Shaping a nanobody against a phosphoesterase

An alanine, set in a loop just after a lysine and an arginine, is the hub of this site on a phosphoesterase from Negativicutes. Every structure and outcome here is computed from models of the two proteins together, and none is measured.

Target sequence: MKIGIISDTHGHEMAWAHACERFFAGADLILHAGDVLYHGPRNPMKADYNPAGLVARINSCSVPVVIAKGNCDSSVDASCLEMPIEAPYAYVVWEGLRIVVTHGDAVMSDAEKDAMAKHLKADLFISGHIHQTVLEKRGATVFLNPGSAALSKRADGRNTVAVLEDGKIRIFDIDTGDVLHELAL

Starting nanobody: QVQLVESGGGLVQAGGSLRLSCAASGRTSIIDYMGWFRQAPGKEREFVAVVYVRTGNTDYAHSVKGRFTISRDNAKNTVYLQMNSLKPEDTAVYYCAVRLEDEYGNEEQYWGQGTQVTVSS

A model of the two together, with the target as the first chain:
């Protein structure tokens, strides 16, 4: 079982392409934690900003993609993307794992996330929004934020993705391939 | 608006230890992270260590992992860098960095004036 986990692409086509080529090969499923296509007024625009190109890549992806709605995602996106943008969260059961994906813009605190994870009995709780990585176990739930693939707000500036494979989650620097964090489920 | 006061730098022999501190004061919005960067002569400023305030998570540059430890005193808005097993390659000016987020979501990074760390062989 291999699951690709990505967030906060904000229209950056090559961030998606590099994640898929370098880290998501052989994945059974890709989970996107939201803010897929739009840059928004507070985010810098990088050279690979191309929402139409990103739509084309996501739609042509041979691997199923599940998207949780972020605060920058619009109803126009739902008409262009060939899979749902799920709100207020996406809920996925995969090989016995209960996976909750919510962008986290409405559920910001750890206490709120803990309560939601308990209520939904999540094994894995995935969020985005803050553009910073999280990987930790609290109670029965692993909390994961893959960071931003394109617009990192990590202090070291590293853009990141995560992969769940063989019962282990790893967060990777997209550019170098370095493993920044890992944790067994 | 935000003032960063660094201390703890100095001269130390290889294999020795130093502890840096940085206190943040003044008008504060939400603190995103507190961390340390360093700059050796003729080189670009590079990331050393960080603590993310929202999560408590820490991260380190590969070159210092296992030797340096960052910690934070939440009550004092103070960050510490414990530097053990120091090497001549660690010689640099060390800068405290704080990133704030204002009430409108705008982010701003503040730098300290720097403290010199010199590691002799």

Numbering is sequential along each chain. Initially the binder's Tyr33, Phe47, Val50 and Tyr52 gather around that alanine, the target's Ala155, while its Asp59 and Glu107 form salt bridges with the target's Arg154 and Lys153. Each variant mutates the binder and is compared with the baseline, the best design so far.

Does Asp59→Tyr + Gly105→Asp affect binding? It seems to: predicted binding weakens, and the baseline stays. In CDR2, Asp59 paired with the target's Arg154; tyrosine lies against Arg154 and Leu180 but offers no charge. In CDR3, Gly105 grazed the target's Arg42, whereas aspartate meets its Met108. The pose shifts, and the binder's Tyr52 and Thr55 lose packing, so the lost salt bridge is only one possible cause.

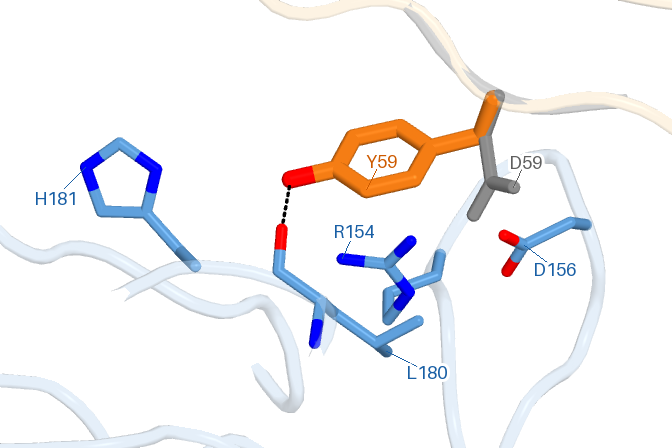
Asp59→Tyr near the target's Arg154, Asp156, Leu180 and His181, with the old binder laid onto the new pose; old side chains are gray, new ones orange and target residues blue. Dashes in these pictures mark polar contacts in a single prediction; only those that persist from model to model count as bonds in the text.

How does Asp32→Tyr + Tyr104→Trp bear on recognition of the target? Predicted recognition suffers badly, and both are dropped. Asp32 in CDR1 hydrogen-bonded to the target's Gln132, and the backbone of Tyr104 in CDR3 to its Arg42. Both replacements are bulkier and may not fit, but the variant has no reliable modelled position to check.

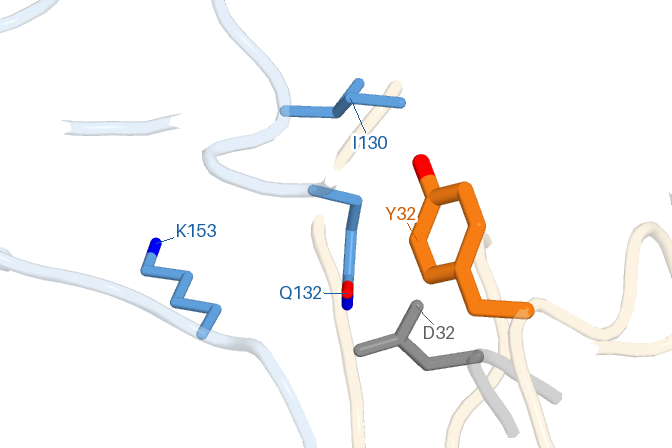
Asp32→Tyr beside the target's Ile130, Gln132 and Lys153.

What happens if we go with Asp59→Asn + Glu107→Gln? Predicted binding gets much weaker, so the baseline stands. These acids formed the salt bridges to the target's Arg154 and Lys153. Amides keep roughly the same shapes without the charge, and the binder can no longer be placed with confidence. That suggests negative charge matters at one or both positions.

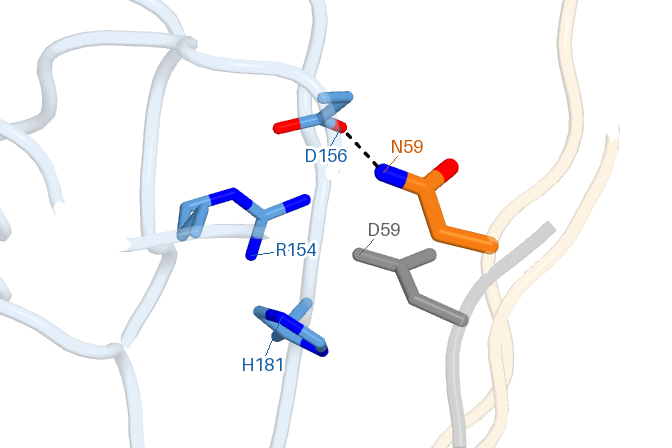
Asp59→Asn with the target's Arg154, Asp156 and His181.

Is Asn106→Leu + Gln109→Arg positive, negative or null for affinity? Positive, by prediction, and this becomes the baseline. In CDR3, Asn106 only brushed the target's Arg42. Leucine packs against its Ile130 and Lys153, with a backbone hydrogen bond to the latter; lysine's long hydrocarbon stem plausibly suits a greasy neighbour. Gln109 had no lasting contact, and arginine just reaches the target's Ala155. The pose also moves: the binder's Arg54 gains salt bridges to the target's Asp110 and Glu136, while Asp59 loses its own.

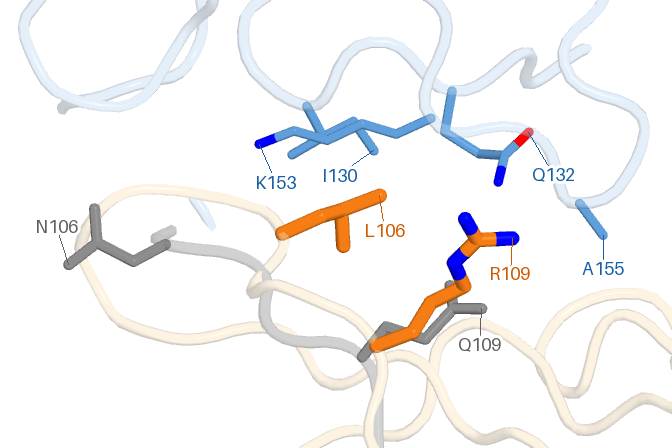
Asn106→Leu + Gln109→Arg with the target's Ile130, Gln132, Lys153 and Ala155, the old binder laid onto the new pose.

Does Ser29→Phe + Tyr33→Phe alter how the binder holds the target? Apparently so: modelled binding weakens, and neither CDR1 mutation is kept. Position 29 makes no steady contact either way, and Phe33 rests on the target's Ala155 as tyrosine did. In a shifted pose, the binder's Asp59 regains its salt bridge, but Arg54 loses the target's Glu136 and Arg99 its hydrogen bond to the target's Lys153 backbone. The mutated residues' own contacts don't explain the decline.

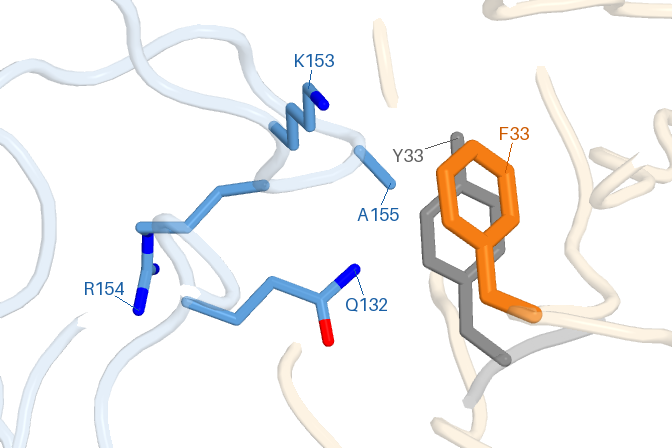
Tyr33→Phe with the target's Gln132, Lys153, Arg154 and Ala155.

What is the effect of Glu101→Lys + Tyr104→Asp on recognition? It is predicted to suffer severely, leaving the baseline in place. Glu101 in CDR3 grazed the target's Met108, and lysine forms a salt bridge with its Asp110. However, Tyr104's backbone bond to the target's His129 disappears, with aspartate only skimming Met108. The binder's Asp102 also loses its salt bridge to the target's Arg42. A new charge pair need not make a better interface.

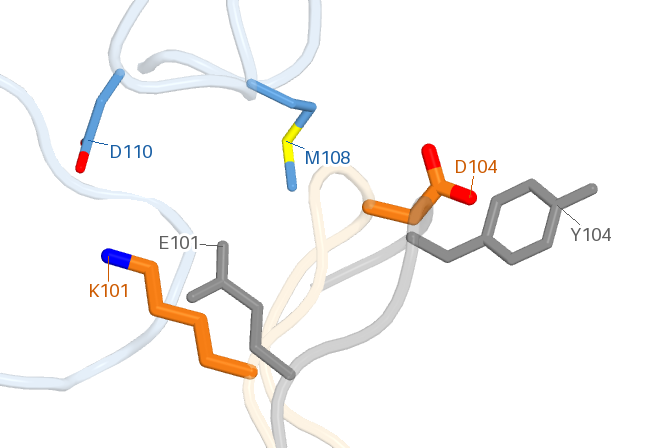
Glu101→Lys + Tyr104→Asp with the target's Met108 and Asp110, the old binder laid onto the new pose.

What becomes of binding with Tyr33→Gly + Glu107→Gly? It gets far weaker in the prediction, and the variant is set aside. Tyr33 covered the target's Ala155, while Glu107 only brushed its Arg42. No dependable pose emerges. Removing the ring probably leaves a gap, and the glycines may also loosen their loops.

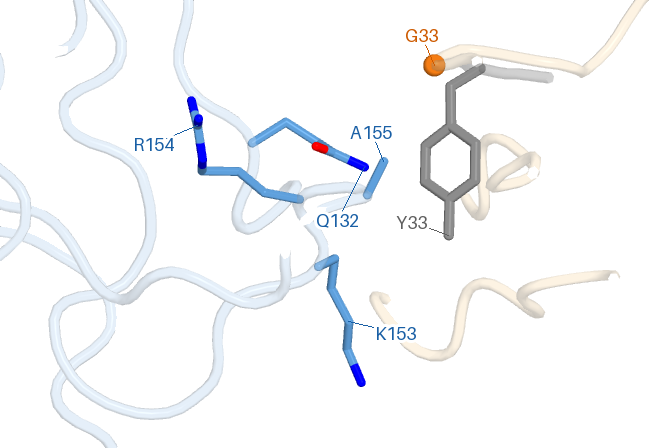
Tyr33→Gly with the target's Gln132, Lys153, Arg154 and Ala155.

How would you rate Tyr33→Arg + Leu106→Ile for affinity? Strongly negative, the model predicts, so the baseline holds. Tyr33 lay on the target's Ala155 and Leu106 on its Ile130 and Lys153; now the docking is uncertain. Arginine brings positive charge toward an already basic loop, and isoleucine branches closer to the backbone than leucine. Either could spoil the fit.

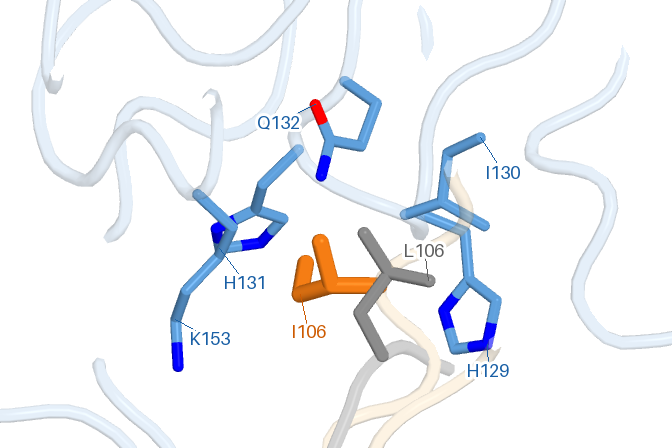
Leu106→Ile with the target's His129, Ile130, His131, Gln132 and Lys153.

Does Tyr33→Phe + Glu107→Asp make a difference to binding? It seems to: predicted binding improves, giving a new baseline. Phe33 keeps the packing on the target's Ala155, while the shorter Asp107 gives up a faint touch on its Arg42. As the pose shifts, the binder's Arg54 loses its salt bridges, but framework Phe37 reaches Ala155, and Tyr52 and Asp59 return to the target's Arg154. Since Phe33 also appeared in a weaker variant, the gain cannot simply be credited to removing the hydroxyl.

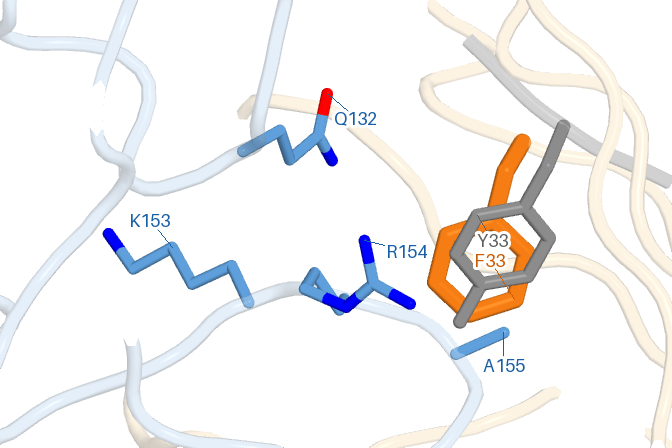
Tyr33→Phe beside the target's Gln132, Lys153, Arg154 and Ala155.

How is recognition affected by Arg99→Tyr + Leu106→Tyr? Computed recognition falls sharply, and both are discarded. In CDR3, Arg99 lay against the target's Lys153 despite their like charges, and Leu106 had settled among its Pro44, Leu151 and Lys153. The variant finds no convincing pose. Tyrosine would remove the repulsion, but the rings may be too broad for these spaces.

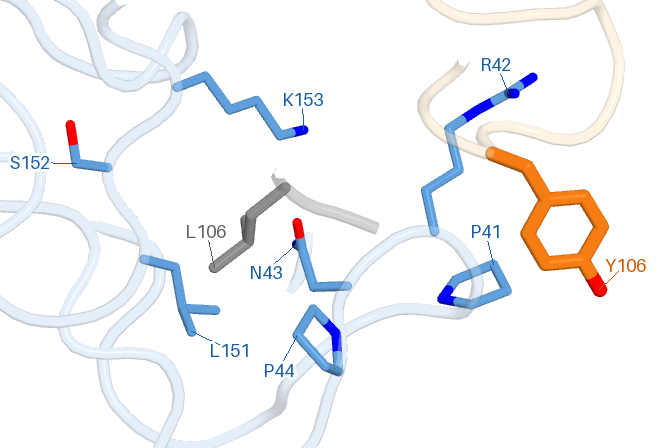
Leu106→Tyr with the target's Pro41 to Pro44 and Leu151 to Lys153, the variant laid onto the earlier design's pose.

What happens to binding with Val53→Phe + Asn57→Gly? It is predicted to improve, and both CDR2 mutations join the baseline. Position 53 has no steady target contact before or after, and glycine gives up Asn57's light touches on the target's Thr133, Val134 and Glu136. The binder's Asp59 no longer sits close to the target's Asp156, which may ease repulsion. Otherwise the contacts offer little explanation.

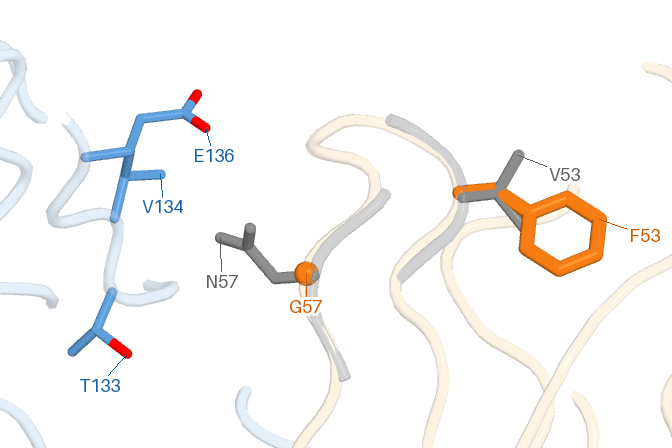
Val53→Phe + Asn57→Gly with the target's Thr133, Val134 and Glu136.

Does Tyr52→Lys + Asp59→Thr rate as positive, negative or null? Very negative for predicted affinity, so the baseline is unchanged. In CDR2, Tyr52 packed against the target's Gln132 and Arg154 and hydrogen-bonded to its Ala155 backbone. Asp59 paired with Arg154 and bonded to the target's His181. No trustworthy pose remains, plausibly because a positive charge arrives near Arg154 just as a negative one leaves.

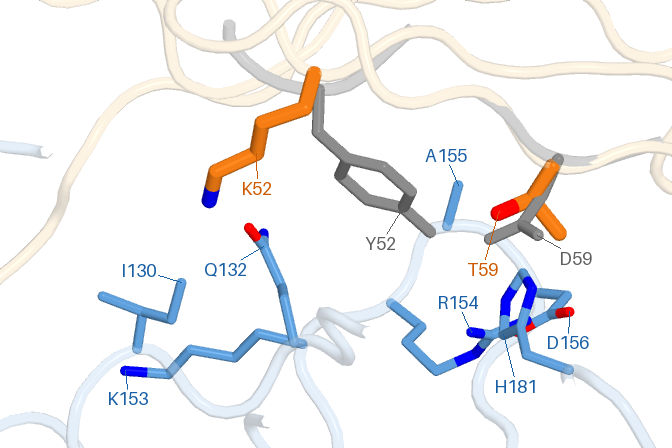
Tyr52→Lys + Asp59→Thr with the target's Ile130, Gln132, Lys153 to Asp156 and His181, the variant laid onto the earlier design's pose.

Does Tyr52→Thr + Gly105→Tyr affect the binder's grip? It appears to: modelled binding weakens greatly, and neither is retained. Threonine, much shorter, keeps none of Tyr52's contacts. Gly105 made a backbone-to-backbone hydrogen bond with the target's Arg42; tyrosine instead packs there and bonds through its backbone to the target's Lys153. The pose shifts, and the binder's Asp32, Phe37 and Arg54 lose contacts that the new ones apparently cannot replace.

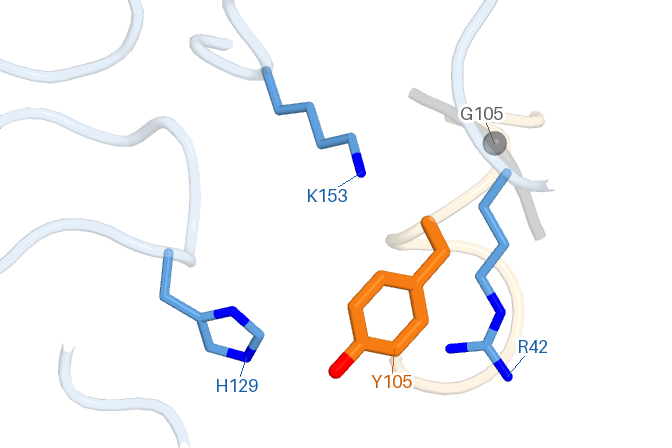
Gly105→Tyr with the target's Arg42, His129 and Lys153, the old binder laid onto the new pose.

What does Thr55→Asp + Asp59→Trp do to recognition? It suffers heavily in the prediction, and the baseline remains. Thr55 in CDR2 leaned on the target's Val134, a nonpolar surface unlikely to welcome aspartate. Tryptophan cannot reproduce Asp59's salt bridge to the target's Arg154 and may crowd its His181. With the pose unresolved, both explanations are tentative.

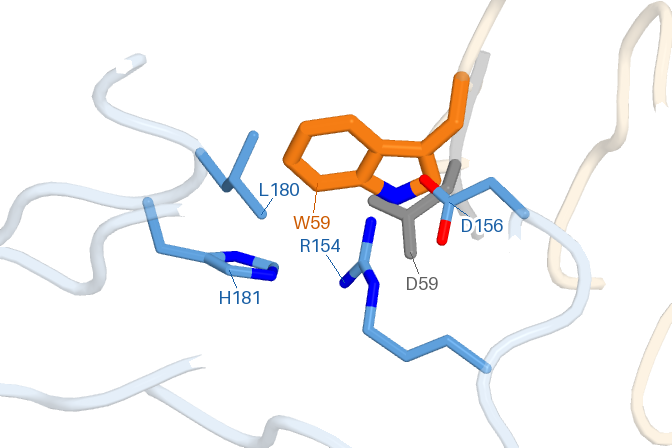
Asp59→Trp with the target's Arg154, Asp156, Leu180 and His181.

What if we go with Leu106→Asn + Arg109→Gln? Predicted binding gets weaker, so leucine and arginine stay. Back at the starting residues, position 106 trades its packing on the target's Pro44, Leu151 and Lys153 for a graze of Arg42. Position 109 loses the hydrogen bond that arginine had come to make with the target's Ala155 backbone. The reversal supports this pair's value without separating their shares.

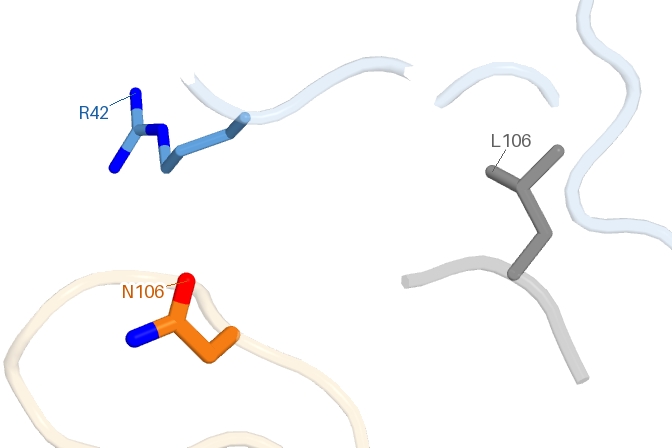
Leu106→Asn with the target's Arg42, the old binder laid onto the new pose.

Where does Arg54→Met + Gly105→Gln fall for affinity? Far on the negative side, as computed, and it is not adopted. Arg54 in CDR2 packed against the target's Ile130, whereas methionine only skims its Met108. Gln105 leans on the target's Arg42 but loses glycine's backbone bond there. The binder's Asp102 and Tyr104 also lose contacts along that loop, suggesting that a side chain at 105 disturbs the close approach.

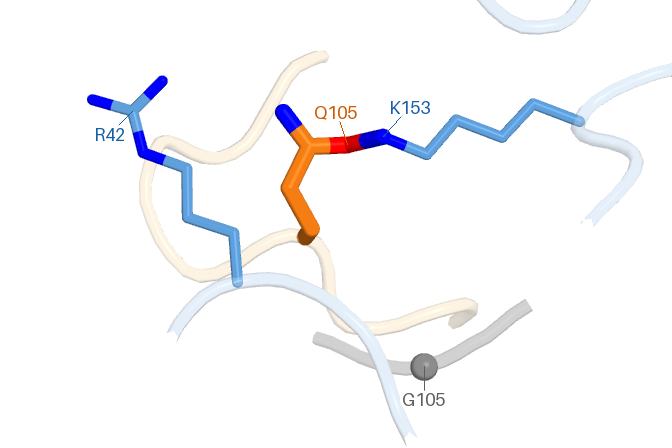
Gly105→Gln with the target's Arg42 and Lys153, the old binder laid onto the new pose.

Does Tyr52→Arg + Leu106→Pro change binding? Seemingly so: predicted binding drops steeply, and the baseline is kept. The model cannot settle on a placement. Arginine puts a like charge where Tyr52 met the target's Arg154. Proline constrains the backbone and lacks leucine's reach toward the target's Pro44, Leu151 and Lys153. Either might be responsible.

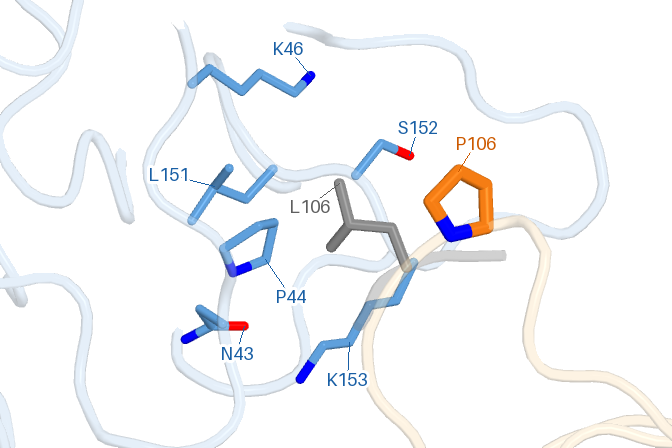
Leu106→Pro with the target's Asn43, Pro44, Lys46 and Leu151 to Lys153, the variant laid onto the earlier design's pose.

How well is the target recognised with Tyr52→Val + Leu106→Phe? Far less well, the prediction says, and both are rejected. Again no pose is credible. Valine cannot supply Tyr52's side-chain reach toward the target's Gln132, Arg154 and Ala155, and phenylalanine may overfill leucine's niche by its Pro44 and Leu151. Being hydrophobic does not seem to be enough.

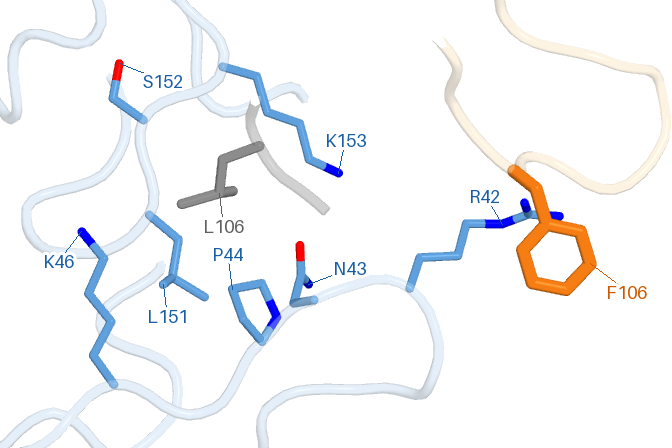
Leu106→Phe with the target's Arg42 to Pro44, Lys46 and Leu151 to Lys153, the variant laid onto the earlier design's pose.

The best design carries Tyr33→Phe + Val53→Phe + Asn57→Gly + Asn106→Leu + Glu107→Asp + Gln109→Arg. It is predicted to bind far better than the start, with a confidently modelled interface.

Final nanobody: QVQLVESGGGLVQAGGSLRLSCAASGRTSIIDFMGWFRQAPGKEREFVAVVYFRTGGTDYAHSVKGRFTISRDNAKNTVYLQMNSLKPEDTAVYYCAVRLEDEYGLDERYWGQGTQVTVSS

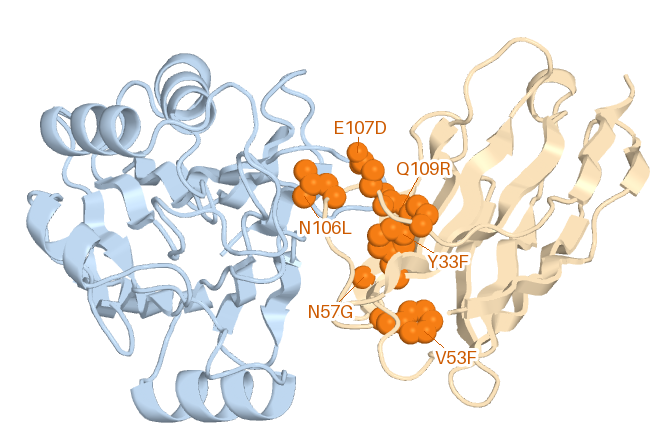
The whole final complex, with the target pale blue, the binder pale orange and the side chains that differ from the start as orange spheres.

The predictions favor a nonpolar, largely aromatic cradle for the target's Ala155, built from the binder's Phe33, Phe37, Phe47 and Val50, with Tyr52 and Arg109 hydrogen-bonding to the alanine's backbone. They favor tyrosine at 52 and aspartate at 59 facing the target's Arg154. At the edge, the binder's Asp32, Arg54 and Thr55 meet the target's Gln132, Ile130 and Val134.

In CDR3, they favor leucine at 106 among the target's Pro44, Leu151 and Lys153, tyrosine at 104 against its Pro41 and Arg42, and glycine at 105 for backbone pairing with Arg42. An acid at 107 is also favored, though it ends with no steady contact.

Because mutations came in pairs, each preference is an inference. Still, the predictions argue against losing the ring at 33 or 52 or putting positive charge there, neutralising 59, adding a side chain at 105, or exchanging leucine at 106 for a ring or a differently branched shape.